The target was the deoxypyrimidine-specific 5' nucleotidase type C protein (NT5C) from Comamonadaceae.

Target sequence: MSPILFLDFDDVICLNNPFGGYDALTALDEAARAGTPLCAWDELWTKLFDAHAVSHLRLVHEEFSPRYVLSTSWRWFFDRDLLERTLELGGLGFVAQGLHQDWTTPQVSRRAHRAVEINSWLDLHPKCAHSWAALDDGLSGTGFENWSRERRQFVVLCQEGVGFQKDELQSLRHAFTLRGISSKP

Starting minibinder sequence: SPREAFIRKVSSVLERVKSDPELRKRFPKIAENAETFQKETTEARSFDALIRVIADMLFYDPGFIEFFRSQ

Folding the sequences together gives this model.
Amino acid sequence: MSPILFLDFDDVICLNNPFGGYDALTALDEAARAGTPLCAWDELWTKLFDAHAVSHLRLVHEEFSPRYVLSTSWRWFFDRDLLERTLELGGLGFVAQGLHQDWTTPQVSRRAHRAVEINSWLDLHPKCAHSWAALDDGLSGTGFENWSRERRQFVVLCQEGVGFQKDELQSLRHAFTLRGISSKP
Amino acid sequence: SPREAFIRKVSSVLERVKSDPELRKRFPKIAENAETFQKETTEARSFDALIRVIADMLFYDPGFIEFFRSQ
Repeated sequence: MSPILFLDFDDVICLNNPFGGYDALTALDEAARAGTPLCAWDELWTKLFDAHAVSHLRLVHEEFSPRYVLSTSWRWFFDRDLLERTLELGGLGFVAQGLHQDWTTPQVSRRAHRAVEINSWLDLHPKCAHSWAALDDGLSGTGFENWSRERRQFVVLCQEGVGFQKDELQSLRHAFTLRGISSKP
Repeated sequence: SPREAFIRKVSSVLERVKSDPELRKRFPKIAENAETFQKETTEARSFDALIRVIADMLFYDPGFIEFFRSQ
């Protein structure tokens, strides 16, 4: 059974260097207004995700072959087809191809914390209860601060503006190793 | 900046929903809470925080997204 990776975008793979979520929303609005495909914004999409973060995530993909569940707020403006296209244009086609059938965390209630959204997904998929990790950027206000230390070891937190770097890659490798998931050569 | 433009759009849309009788009728729960949403919009310090304000509006009325995008 493939492990699950809950994947956030902001301050994980999308760092505003030079483009970020506001730029993506601007492009979405202009494409809708003009009735044109997103490819008219090729520079934006190809530079949307940080090149180092993309490289590190590719190593995770090659080593562990996870199924991805998107835990990003982008899901409120982008449907699955648009997110897959965005991922493909940004160099993360392997994430798009590796999306779980239940590809995003659910909307549980107004102002549900990230931890509640992840728990709700896991409640719907009890066979995944011991085979997941999460890649996110914040502890405070996410609900992760209320989890036990044992449970929080499977949540890898990136530094704001820095994103998914070598240290976070090592933490994620460790998290999957603790789950008994061996890396592939 | 794209951030400032987006925040101005959110605020402008909320003001229209508050003040236009047809939009009040179309989006009554968003109109009723528009001042709260405006305050939360100005207090949002990150993209994620701002998008969650929008998600809260969509929780009240999912059809609001099409109106918002058209503005």

All structures and effects reported here were computational predictions rather than measurements.

## Mutant 1: K9G/D56S/F59R

Modeling suggested that, upon mutations K9G, D56S and F59R, the binder lost affinity for the target. Binder K9 had formed a salt bridge with target D29, while binder D56 had paired with target R110 and R111, and binder F59 had rested against target Q107, S109 and R110. The mutant could not be placed reliably. Lost charge pairs and a new arginine near target R110 were plausible causes, and the starting design remained the running best.

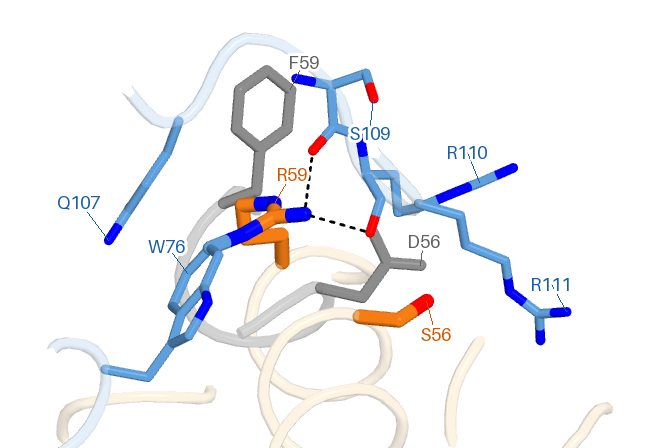
Binder mutations F59R and D56S are shown with target W76, Q107, S109, R110 and R111, with old side chains gray, new ones orange and target residues blue. The close-ups each come from a single predicted structure, whose polar contacts are dashed; a bond that most other predictions lack is treated as absent in the text.

## Mutant 2: K9Y/D48Y/Y60D

Benchmarked against the running best, the K9Y/D48Y/Y60D variant ranked far lower for predicted binding. It replaced binder K9, the partner of target D29, and binder D48, which had hydrogen-bonded to target S73 and paired with R114 despite lying near the like-charged target D10. Binder Y60 had lain against target R110. No dependable pose emerged, and the loss could not be assigned to one mutation.

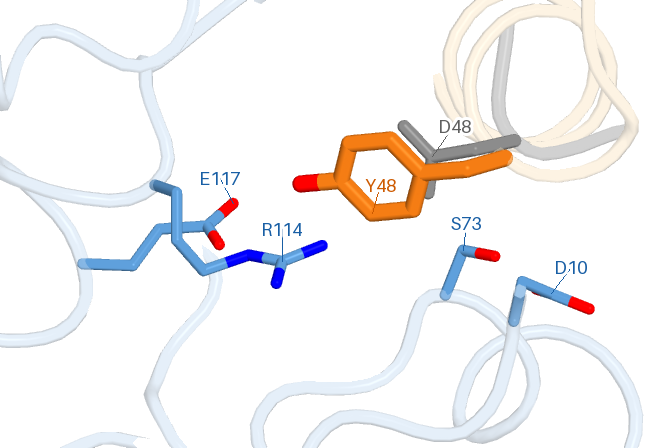
Binder mutation D48Y is shown with target D10, S73, R114 and E117, with the mutant superimposed on the earlier pose.

## Mutant 3: S46F

Variant S46F behaved in the predictions as a severely compromised binder. Binder S46, in the loop before helix 4, had only grazed target Y22, and the mutant's placement was uncertain, so contacts did not explain the result. The loop may have needed a small or polar residue.

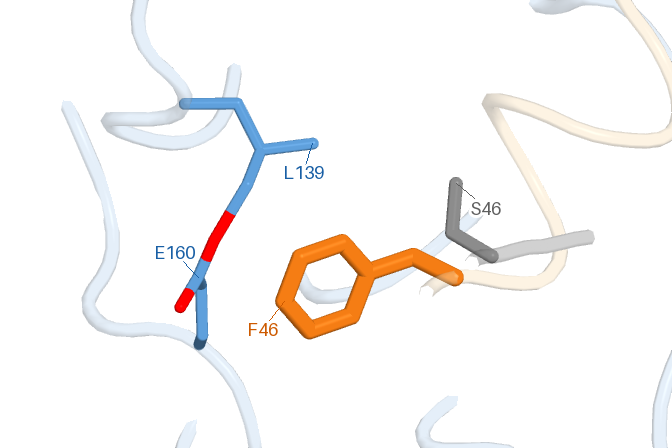
Binder mutation S46F is shown with target L139 and E160.

## Mutant 4: A55G/R69K

Modeling suggested that, with A55G and R69K, the binder gained affinity for the target. In binder helix 4, A55 had touched target W76, whereas glycine made a backbone hydrogen bond to target Q107, perhaps because losing the methyl group allowed a closer approach. In helix 5, K69 kept the arginine's hydrogen bond to the backbone of target F77 and also packed against that residue. Either mutation could have been responsible, and both were carried forward.

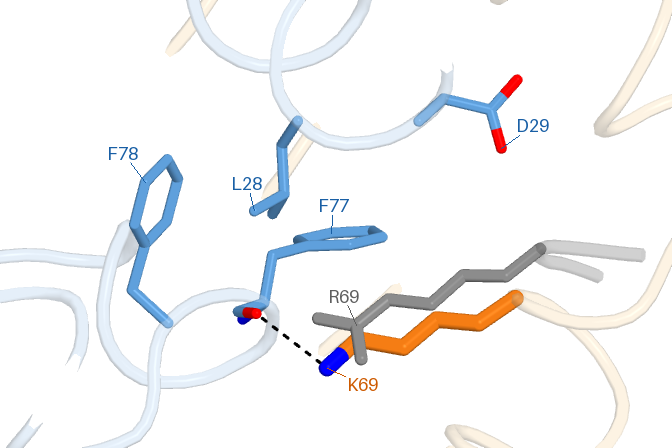
Binder mutation R69K is shown with target L28, D29, F77 and F78.

## Mutant 5: L50H

Compared with the running best, the L50H variant ranked higher for predicted binding. Leucine at this helix 4 position had only packed against target Y22, whereas histidine both packed and hydrogen-bonded to it. Binder S46 and F47 also gained backbone hydrogen bonds to that tyrosine, although binder F6 lost contact with target F77. A polar ring probably suited a partner that was itself both aromatic and polar. L50H was retained.

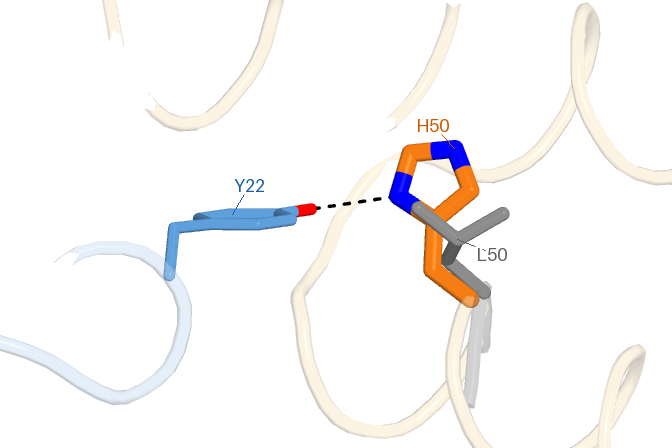
Binder mutation L50H is shown with target Y22.

## Mutant 6: T36E/I51A/F59V

Variant T36E/I51A/F59V was predicted to be an improved binder. In binder helix 3, T36 had scarcely reached target R111, but the longer, acidic glutamate formed salt bridges with both R110 and R111. In helix 4, A51 kept contact with target S73 and F77 but gave up W76, and V59 kept target Q107 and S109 but gave up R110.

Target R110 also gained a hydrogen bond with binder N33 and exchanged its salt bridge with binder D56 for one with E40, while binder F6 regained target F77. Better charge pairing was a plausible explanation, although the smaller side chains may also have contributed. All three mutations entered the running best.

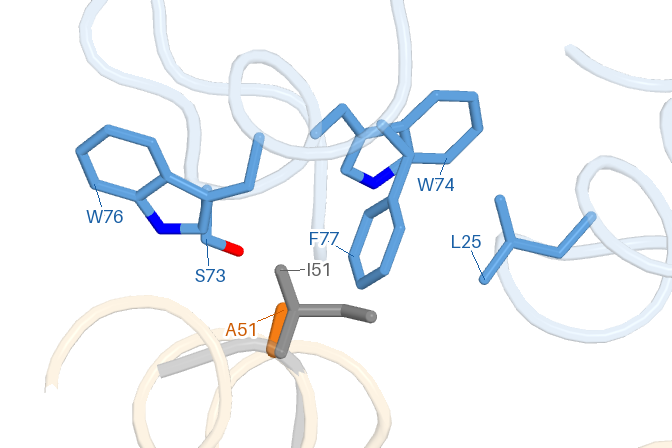
Binder mutation I51A is shown with target L25, S73, W74, W76 and F77.

## Mutant 7: D56S

Modeling suggested that, upon mutation D56S, the binder lost affinity. The helix 4 aspartate had lain against target R110 and R111 and hydrogen-bonded to the R111 backbone, whereas serine kept only the R110 contact. Elsewhere, binder I65 lost target W76 and binder K69 gained packing against target F77. Serine probably lacked the reach and negative charge that suited this basic loop, and it was not retained.

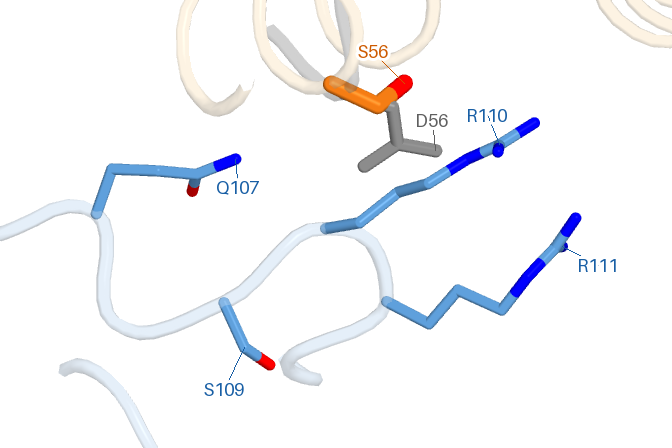
Binder mutation D56S is shown with target Q107, S109, R110 and R111.

## Mutant 8: N33F/I54V

Benchmarked against the running best, the N33F/I54V variant ranked about equally for predicted binding. Binder F33, in helix 3, lost the asparagine's hydrogen bond to target R110, while binder V54, in helix 4, still met target F77. Binder D56 gained a hydrogen bond to target Q107, and binder K69 packed against target F77. The lost bond appeared either dispensable or offset by these changes. The running best was unchanged.

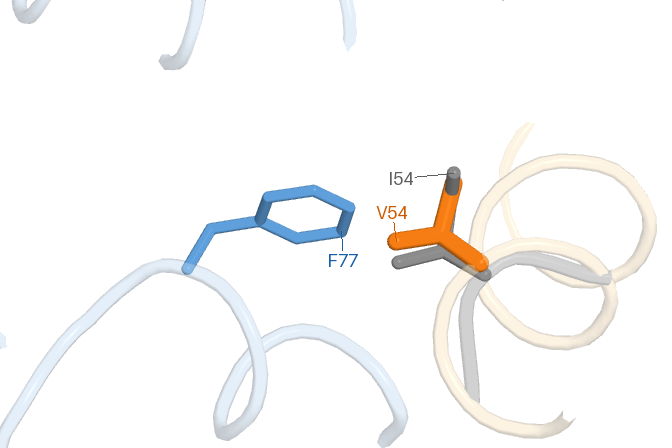
Binder mutation I54V is shown with target F77.

## Mutant 9: L58A

Variant L58A behaved in the predictions as a compromised binder. Like leucine, alanine at this helix 4 position contacted target W76, but the hydrogen bonds from binder N33 to target R110 and from binder G55 to target Q107 disappeared. The larger leucine may have covered the tryptophan better and steadied the neighboring interface. It stayed in place.

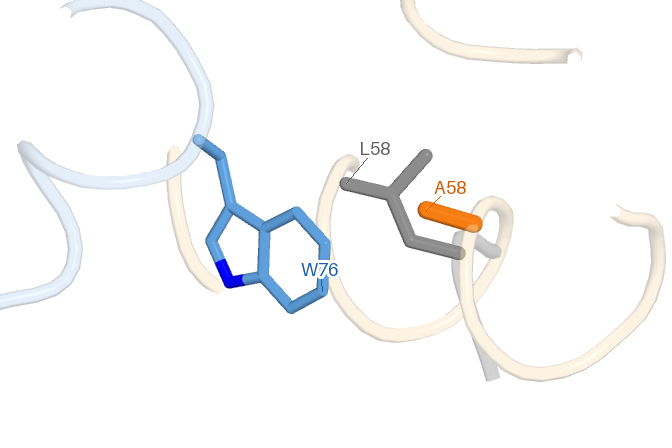
Binder mutation L58A is shown with target W76.

## Mutant 10: Y60A

Modeling suggested that Y60A caused a large loss of affinity. Binder Y60, in the loop after helix 4, had both packed against and hydrogen-bonded to target R110. Alanine made no persistent target contact, and binder N33 also lost its bond to that arginine. The tyrosine, which was kept, probably held the flexible arginine in position for its other partners.

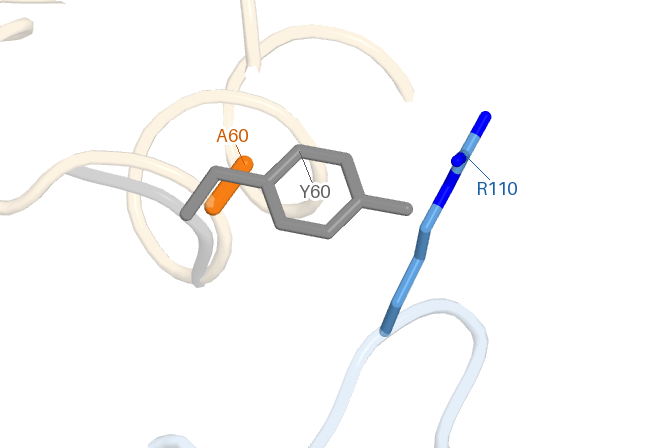
Binder mutation Y60A is shown with target R110.

## Mutant 11: I65L

Against the running best, the I65L variant ranked lower for predicted binding. Binder I65, in helix 5, had sat against target W76 and F77. Leucine only brushed them, and binder F68 also lost contact with target F77. Because the two side chains are equal in size, the position of the branch probably determined the fit against this aromatic patch. Isoleucine was retained.

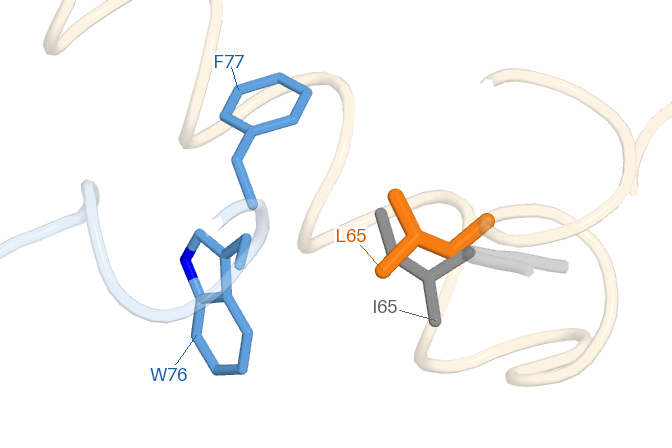
Binder mutation I65L is shown with target W76 and F77.

## Mutant 12: N33F/D56S/I65L

Variant N33F/D56S/I65L was predicted to be a weaker binder. Binder F33 lacked the hydrogen bond to target R110, and binder S56 bonded to the backbone of target R110 instead of R111. Binder L65 hardly reached target W76 and F77, and binder F68 again lost the latter. The replacement hydrogen bond evidently did not rescue a combination containing two individually unfavorable mutations.

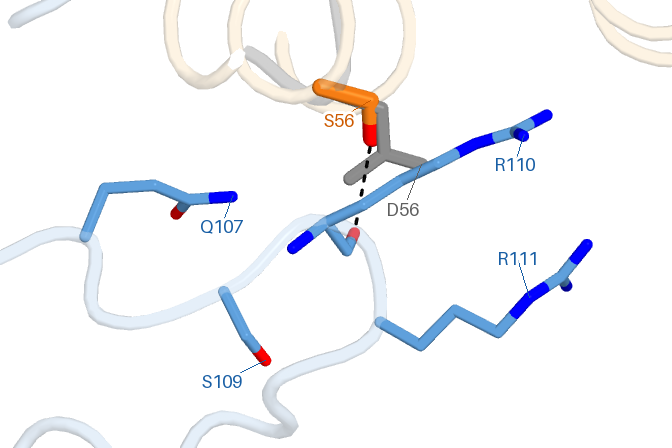
Binder mutation D56S is shown with target Q107, S109, R110 and R111.

## Mutant 13: N33F/I65L

Modeling suggested that, with N33F and I65L, the binder lost affinity. Binder F33 made only glancing contact with target R110, as did binder L65 with target W76, and neither L65 nor F68 of the binder packed against target F77. With binder D56 intact, the result was consistent with the poorer aromatic packing seen for I65L alone.

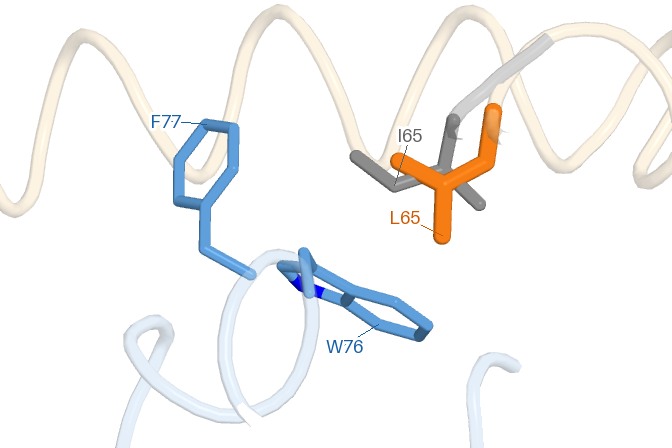
Binder mutation I65L is shown with target W76 and F77.

## Mutant 14: N33F/D56S

Benchmarked against the running best, the N33F/D56S variant ranked lower for predicted binding. Binder F33 had no lasting contact with the target, and binder S56 touched target R110 without engaging R111. This resembled D56S alone, again suggesting that the arginine loop favored aspartate. Neither mutation was kept.

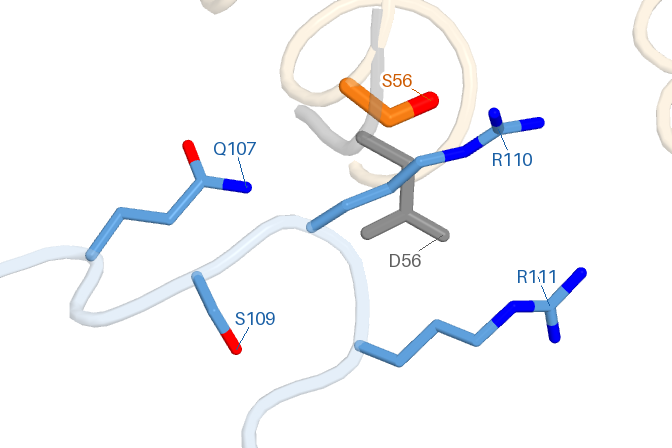
Binder mutation D56S is shown with target Q107, S109, R110 and R111.

## Mutant 15: G55N/Y60Q/I65W

Variant G55N/Y60Q/I65W behaved in the predictions as a much weaker binder. Binder N55 contacted target W76 in place of glycine's bond to target Q107, binder Q60 no longer held target R110, and binder W65 kept target F77 but not W76. Binder N33 also lost its bond to target R110, and binder E36 and D56 lost theirs to target R111. Given the Y60A result, removing the tyrosine was a likely contributor, although its share was not isolated.

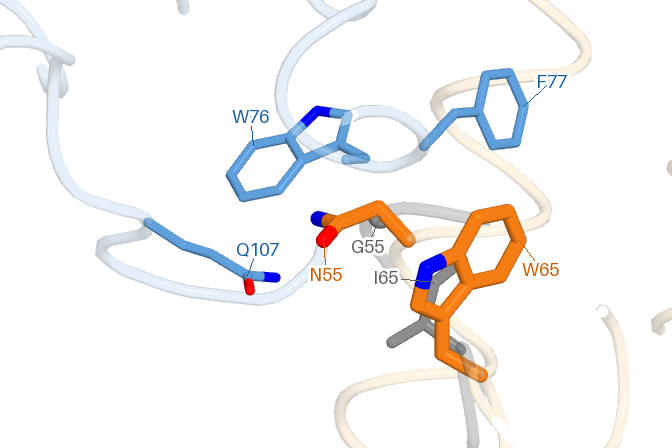
Binder mutations I65W and G55N are shown with target W76, F77 and Q107.

## Mutant 16: H50I

Modeling suggested that, upon mutation H50I, the binder lost affinity. Isoleucine still packed against target Y22, but the hydrogen bonds to it from binder position 50 and the F47 backbone were lost. Histidine thus outranked both leucine and isoleucine, supporting the inference that hydrogen bonding added to what hydrophobic contact offered here.

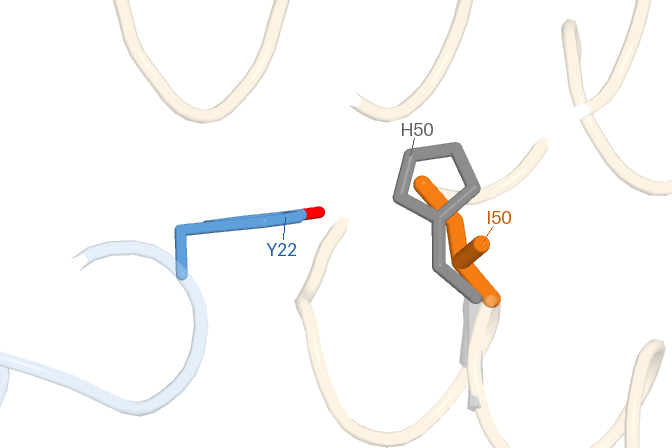
Binder mutation H50I is shown with target Y22.

## Final design and target preferences

The overall best was mutant 6, which carried T36E, L50H, I51A, A55G, F59V and R69K. It ranked far above the starting design for predicted binding, and its interface was modeled with confidence.

Final sequence: SPREAFIRKVSSVLERVKSDPELRKRFPKIAENAEEFQKETTEARSFDAHARVIGDMLVYDPGFIEFFKSQ

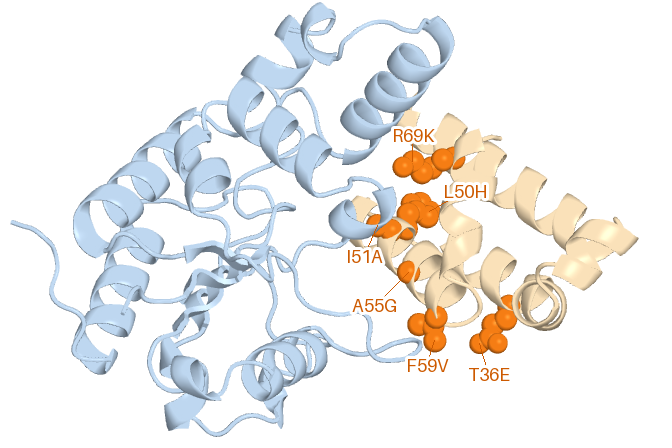
The final complex is shown with the target pale blue, the binder pale orange and side chains that differ from the start as orange spheres.

The predictions favored a binder that engaged three target regions. Target Y22, flanked by binder F6 and F47, preferred a hydrogen-bonding histidine at binder position 50 to an aliphatic residue. Target W76 and F77 favored closely fitting hydrophobic side chains, particularly binder L58 and I65. The target loop from Q107 to R111 favored tyrosine at binder position 60 and aspartate at 56. Binder E36, K69 and the smaller A51, G55 and V59 were favored only as parts of combinations, while positions 33 and 54 tolerated a joint change. The predictions argued against phenylalanine at binder position 46, shortening the side chains at 56, 58 or 60, and even the conservative exchange of isoleucine for leucine at 65.